Client: The target is translation initiation factor 1A from Candidatus Marsarchaeota group 2.

Target sequence: MVEANTPSDKELRKPAEGELLGVIIQLVGYDRAKVRCSDYKVRVCRIPGRMKKKIWLRENDIVLVAPWDFQSDTRGDIVYKYEKDEVRKLKSLGIQLPE

Starting binder: SEEYREDLRGFVEYAKENLREGSSEFQYRYLVGVAIRLLDDIPEYREIAEEFREMADRAETREEYEELVREIVERMEELLQ

Co-folded model of the target and the binder:
């Protein structure tokens, strides 16, 4: 039986199919960001505002992007923000981070 | 309610960290926009949100946006007392 009461280990979020790693290169107002993605494309991405607690962003944050079905090379949604300790874990796994 | 007060407290601490570290004009504009949105979503603070919106419309430089973030933080701290 797995020890169910060991709650401290949070699994590192990894890109799902179709998702890309990205770095925020510029915030655009309060609801969009320019993100350089791991496929070397820059996308204007929506910042989600639908949650009770806000996710607050900063330039150089590492994020996950889900490109839109249309305009997929230039538009997307930010779906996750990596915290500093998570970015260190990505690096330790040898995952290429966007620049 | 307690829910919006939690959001305002979280914003204040985040904004103070950005002020301490220093930030770009784009970062300060983002913070101003988020703050105005948070206040505008609270009916009793909509006039306060409009005051900051008018100030944001006049701001042009990084230093002006930075000062506006400081003013917003001070006002939110007063509201949270």
């Amino acid at each position: 039986m797995v020890e169910a009461n060991t709650p401290s280990d949070k699994e590192l979020r990894k890109p799902a199919e179709g998702e890309l790693l990205g770095v925020i290169i510029q915030l655009v107002g309060y609801d969009r960001a320019k993100v350089r993605c791991s496929d070397y494309k820059v996308r204007v991405c929506r910042i989600p505002g639908r949650m009770k607690k806000k996710i607050w962003l900063r330039e150089n944050d590492i994020v996950l992007v889900a490109p839109w079905d249309f305009q997929s090379d230039t538009r997307g949604d930010i779906v996750y923000k990596y915290e500093k300790d998570e970015v260190r874990k990505l690096k330790s796994l040898g995952i290429q981070l966007p620049e | 309610s307690e829910e919006y007060r939690e959001d305002l407290r979280g914003f204040v601490e985040y904004a103070k960290e950005n002020l301490r570290e220093g930030s770009s004009e784009f970062q300060y504009r983002y913070l101003v926009g988020v703050a105005i949105r948070l206040l505008d979503d609270i009916p009793e603070y909509r006039e306060i949100a409009e005051e900051f919106r008018e100030m944001a419309d006049r701001a042009e430089t990084r230093e002006e946006y930075e000062e506006l973030v400081r003013e917003i933080v001070e006002r939110m701290e007063e509201l949270l007392q």

Consultant: All structures and binding effects here are inferred by computation, not observed.

Client: The first trial mutates the binder's glutamate 3 to serine and asparagine 18 to tryptophan.

Consultant: In helix 1, Glu3 has no steady target contact and Asn18 grazes the target's Arg58. The calculation strongly disfavors the pair, and no reliable pose emerges. Tryptophan may be too bulky, but neither mutation is isolated.

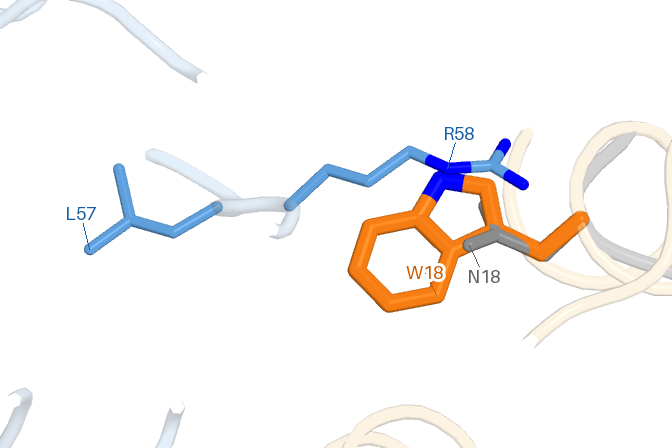
Asparagine 18 to tryptophan, overlaid on the earlier pose near target Leu57 and Arg58, with the old side chain gray, the new orange and the target blue. Throughout, dashed lines are the polar contacts of just the one model drawn; the text goes by what most predictions agree on, which may be fewer bonds.

Client: What about phenylalanine 26 to tyrosine?

Consultant: Phe26, in helix 2, rests against the target's Gln26. The variant is a better predicted binder and becomes the working design. Tyrosine keeps that contact, and its hydroxyl may suit the polar neighbor.

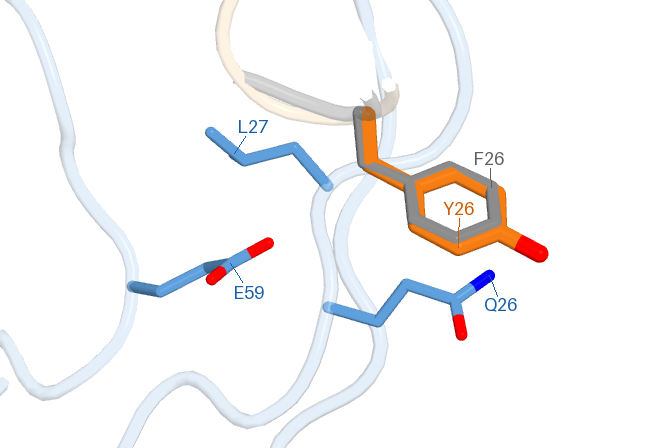
Phenylalanine 26 to tyrosine, with target Gln26, Leu27 and Glu59.

Client: Tyrosine 14 to arginine, with glutamate 17 to serine?

Consultant: In helix 1, Tyr14 lies against the target's Trp56 and hydrogen-bonds to its Leu57 backbone; Glu17 has no lasting contact. Together they are predicted to impair binding severely, leaving the pose uncertain. Putting a positive charge near the target's Arg58 could contribute.

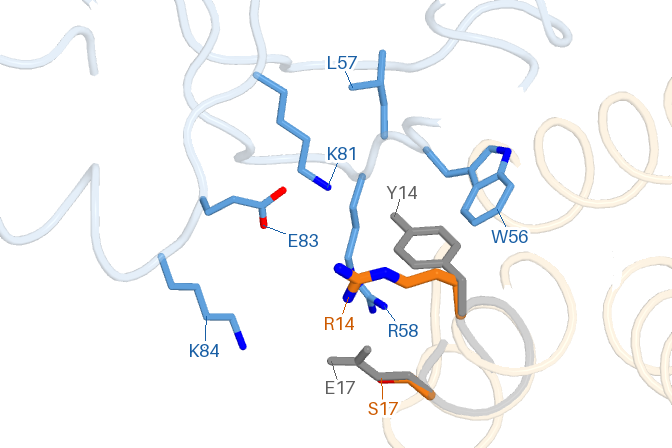
Tyrosine 14 to arginine and glutamate 17 to serine, overlaid on the earlier pose near target Trp56, Leu57 and Arg58.

Client: Tyrosine 14 to phenylalanine, with glycine 22 to leucine?

Consultant: Tyr14 has the contacts just described, and the backbone of loop residue Gly22 hydrogen-bonds to the target's Arg58. This variant underperforms badly in silico, with no dependable pose. This trial alone cannot apportion the loss.

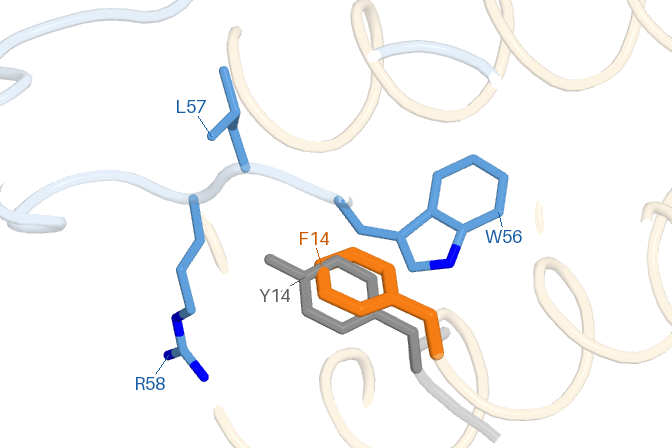
Tyrosine 14 to phenylalanine, with target Trp56, Leu57 and Arg58.

Client: Phenylalanine 11 to tyrosine?

Consultant: Phe11, in helix 1, sits against the target's Trp56. The mutation is expected to reduce affinity sharply, and the complex is no longer confidently modelled. The hydroxyl may be buried without a partner.

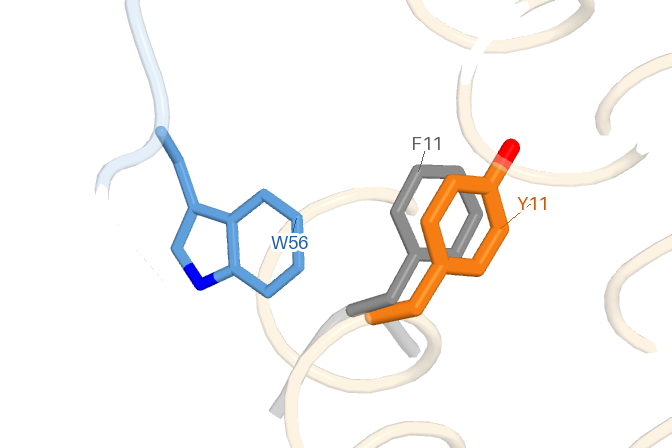
Phenylalanine 11 to tyrosine, with target Trp56.

Client: Glutamate 17 to asparagine, plus serine 24 to alanine?

Consultant: Glu17 has no steady partner, while Ser24, in the loop, hydrogen-bonds to the target's Glu59. The result is a far poorer predicted binder without a settled pose. Alanine cannot make that bond, though either mutation could be responsible.

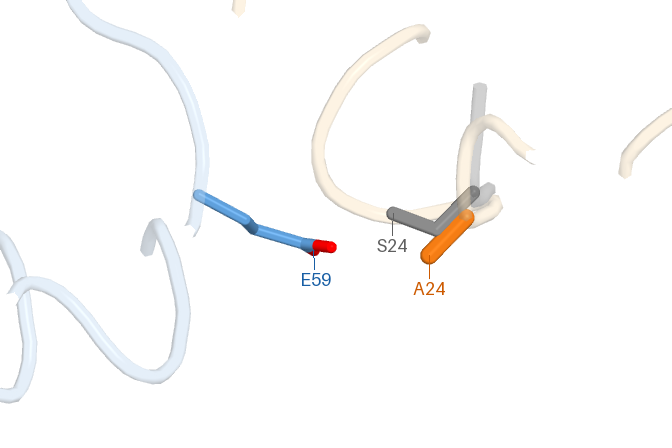
Serine 24 to alanine, overlaid on the earlier pose near target Glu59.

Client: Tyrosine 30 to aspartate?

Consultant: The binder's Tyr30, in helix 2, nestles among the target's Leu27, Tyr30, Trp56 and Leu57, hydrogen-bonding to the Leu57 backbone. Aspartate is heavily disfavored by the calculation. No convincing pose remains, probably because a short, charged group cannot fill this hydrophobic site.

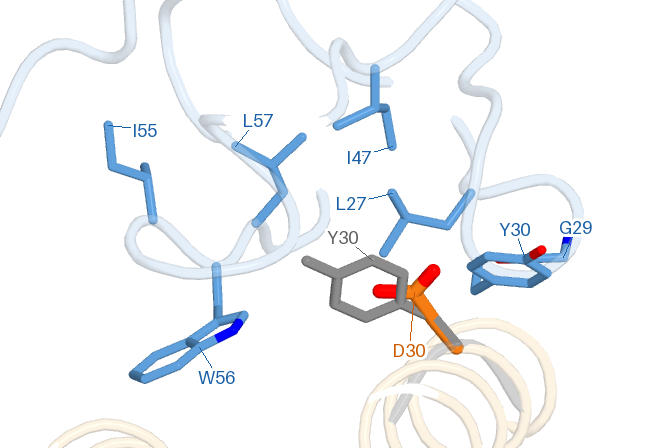
Tyrosine 30 to aspartate, overlaid on the earlier pose near target Leu27, Tyr30, Trp56 and Leu57.

Client: Aspartate 7 to serine?

Consultant: Asp7, in helix 1, only brushes the target's Lys53 and Trp56. Predicted binding is greatly impaired, with no trustworthy pose. Such light contacts don't explain this, though negative charge may help near the target's lysines.

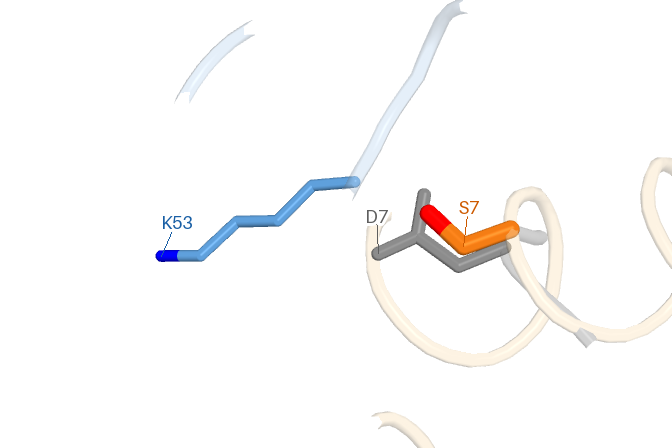
Aspartate 7 to serine, overlaid on the earlier pose near target Lys53.

Client: Tyrosine 14 to phenylalanine on its own?

Consultant: Tyr14 still touches the target's Trp56 and bonds to its Leu57 backbone. Phenylalanine outperforms it in silico and joins the working design. The ring now meets Trp56, Leu57 and Arg58, and the binder's Asp7 reaches the target's Lys54. Broader packing seems to outweigh the lost hydrogen bond. This also implicates glycine 22 to leucine in the earlier pair, perhaps because the loop needs glycine's flexibility.

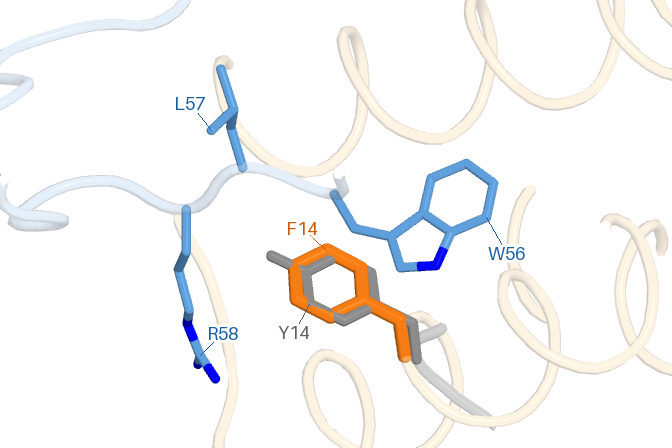
Tyrosine 14 to phenylalanine, with target Trp56, Leu57 and Arg58.

Client: Valine 34 to isoleucine, with arginine 37 to aspartate?

Consultant: In helix 2, Val34 touches the target's Trp56 and Arg37 its Tyr30. The pair is expected to enhance affinity, and both enter the working design. Ile34 meets the target's Tyr30 and Lys52, while Asp37 keeps the Tyr30 contact. The binder's Tyr30 now packs against the target's Trp56, Leu38 against its Lys53, and Asp41 forms a salt bridge with that lysine. Fuller packing and less positive charge near the lysines could both help.

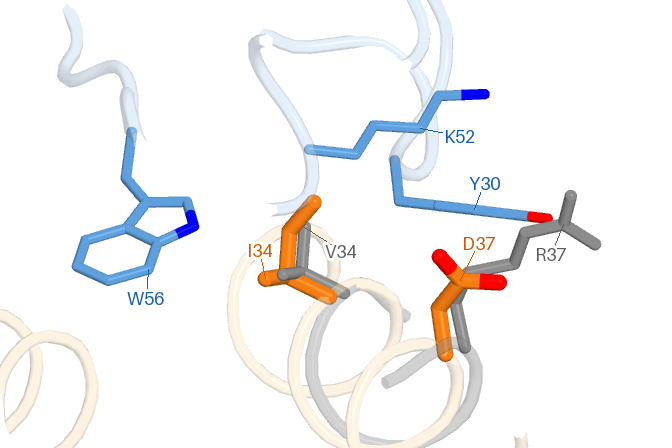
Valine 34 to isoleucine and arginine 37 to aspartate, with target Tyr30, Lys52 and Trp56.

Client: Phenylalanine 14 to tyrosine, with leucine 68 to isoleucine?

Consultant: Phe14 spans the target's Trp56, Leu57 and Arg58; Leu68, in helix 4, has no steady target contact. The calculation disfavors this variant. Tyr14 regains its backbone bond but packs only against Trp56, a plausible cost, although Ile68, still off the interface, could matter too.

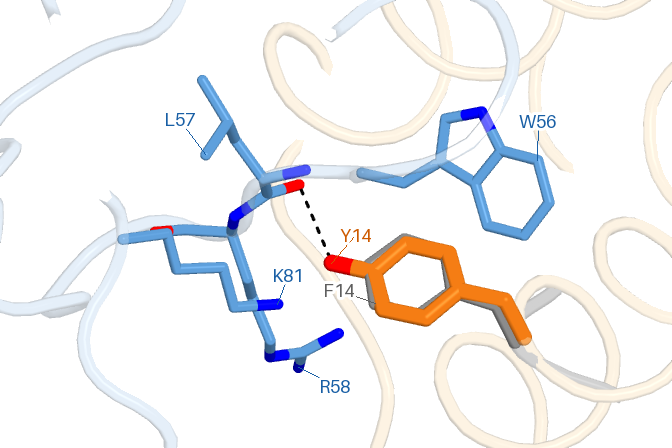
Phenylalanine 14 to tyrosine, with target Trp56, Leu57, Arg58 and Lys81.

Client: Glutamate 21 to aspartate?

Consultant: Glu21, in helix 1, forms a salt bridge with the target's Arg58. Predicted binding is essentially unchanged, so the working design keeps glutamate. Aspartate preserves the bridge, suggesting either length serves.

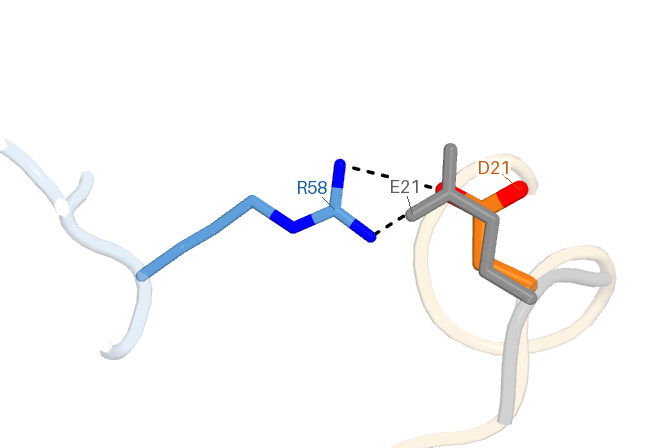
Glutamate 21 to aspartate, with target Arg58.

Client: Isoleucine 34 to leucine?

Consultant: Ile34 leans on the target's Tyr30 and Lys52. Leucine gives a poorer predicted binder. It keeps both contacts and adds Trp56, but the binder's Phe14 loses the target's Leu57. The different branching may shift the fit.

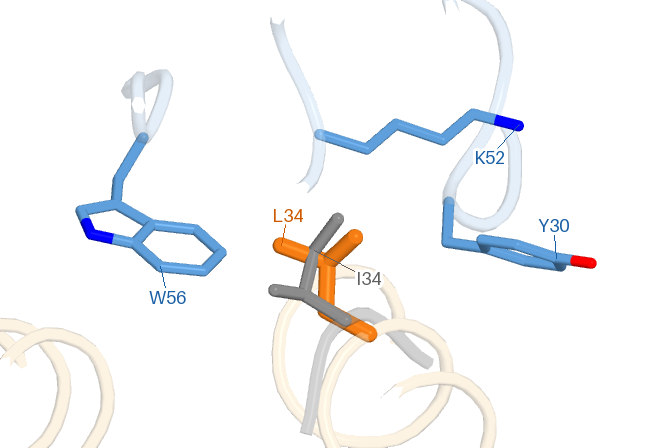
Isoleucine 34 to leucine, with target Tyr30, Lys52 and Trp56.

Client: Glutamate 21 to proline, with tyrosine 30 to glutamate?

Consultant: Glu21 pairs with the target's Arg58, and the binder's Tyr30 fills the hydrophobic site. The combination underperforms drastically in silico, yielding no credible pose. Either could be responsible: proline removes the salt bridge and may distort the helix, while glutamate puts charge among nonpolar groups.

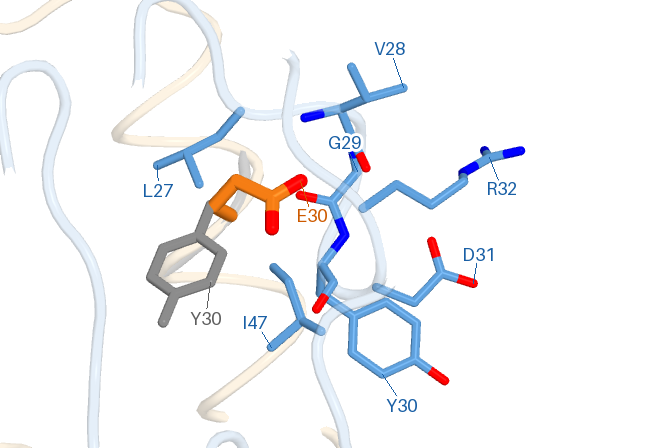
Tyrosine 30 to glutamate, overlaid on the earlier pose near target Leu27, Tyr30 and Ile47.

Client: Tyrosine 30 to phenylalanine?

Consultant: The binder's Tyr30 both fills that site and bonds to the target's Leu57 backbone. The mutation is predicted to impair binding greatly. Phenylalanine retains the packing and adds the target's Ile47, but the hydrogen bond disappears, as does the binder's Phe14 contact with Leu57. The hydroxyl appears to anchor the ring.

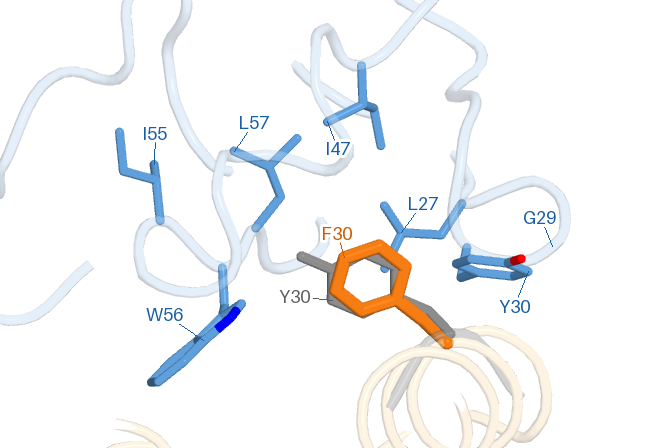
Tyrosine 30 to phenylalanine, with target Leu27, Tyr30, Ile47, Trp56 and Leu57.

Client: Aspartate 41 to asparagine?

Consultant: Asp41, in helix 2, has the salt bridge to the target's Lys53. The calculation rates the two about equally, and aspartate stays. Asparagine makes no steady contact, so the bridge probably contributes little.

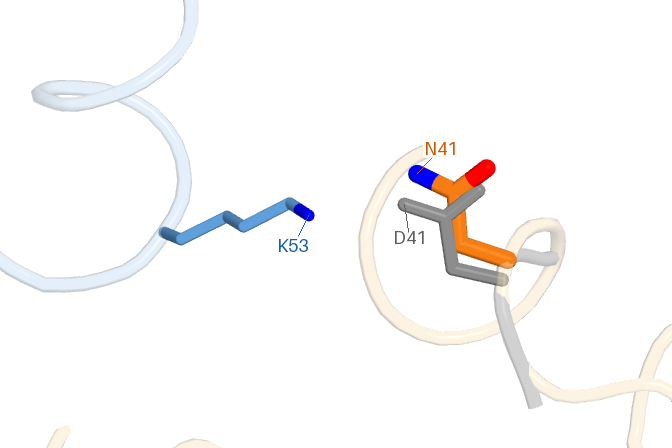
Aspartate 41 to asparagine, with target Lys53.

Client: Leucine 8 to isoleucine, with phenylalanine 14 to tyrosine?

Consultant: Leu8, in helix 1, has no lasting target contact; Phe14 covers the target's Trp56, Leu57 and Arg58. Affinity is expected to fall. Ile8 stays off the interface, while Tyr14 touches Trp56 and bonds to the Leu57 and Arg58 backbones. The binder's Glu21, Gly22 and Ser23 also gain contacts with Arg58. Packing at position 14 again seems worth more than polar bonds, though Ile8 may share responsibility.

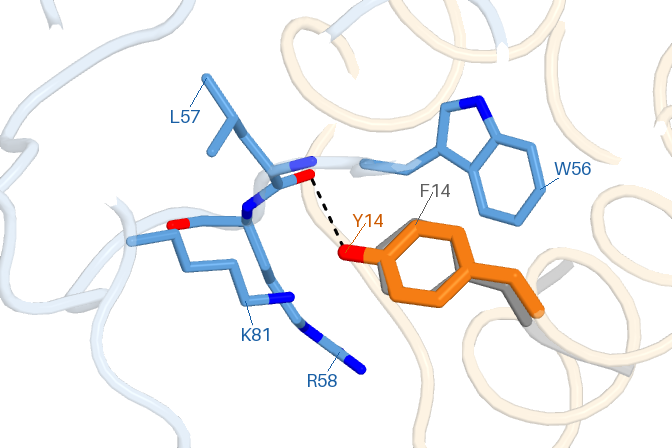
Phenylalanine 14 to tyrosine, with target Trp56, Leu57, Arg58 and Lys81.

Client: Which design is best overall?

Consultant: The working design, with tyrosine 14 to phenylalanine, phenylalanine 26 to tyrosine, valine 34 to isoleucine and arginine 37 to aspartate. It is a far better predicted binder than the start, with a confidently modelled interface.

Final sequence: SEEYREDLRGFVEFAKENLREGSSEYQYRYLVGIAIDLLDDIPEYREIAEEFREMADRAETREEYEELVREIVERMEELLQ

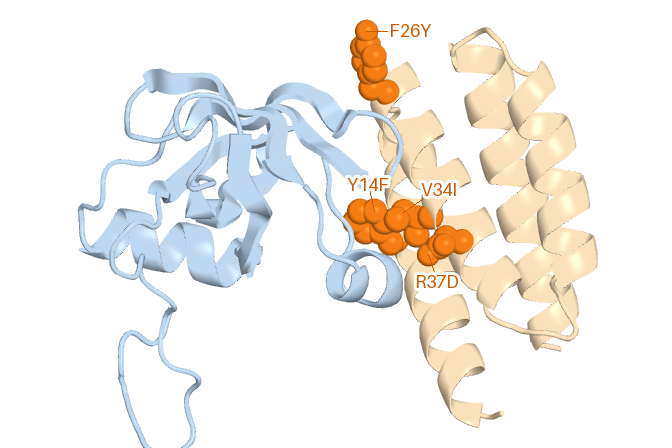
The final complex, with the target pale blue, the binder pale orange and the mutated side chains as orange spheres.

Client: What does this target want from a binder?

Consultant: The predictions favor aromatic rings around the target's Trp56 and Leu57: phenylalanine at binder positions 11 and 14, and tyrosine at 30, hydrogen-bonded to the backbone. They also favor Tyr26 against the target's Gln26, Ile34 together with Asp37 against its Tyr30, and Asp7 near its Lys54.

Either acid at binder position 21 serves the target's Arg58, while the charge at 41 seems dispensable. Gly22 looks worth keeping, as, less certainly, does Ser24 opposite the target's Glu59. The binder's Gln27 bonds to the target's Leu57 and Glu59 backbones but is untested.

The predictions argue against adding a hydroxyl at 11 or 14, removing it or introducing an acid at 30, and using serine at 7 or leucine at 22 or 34.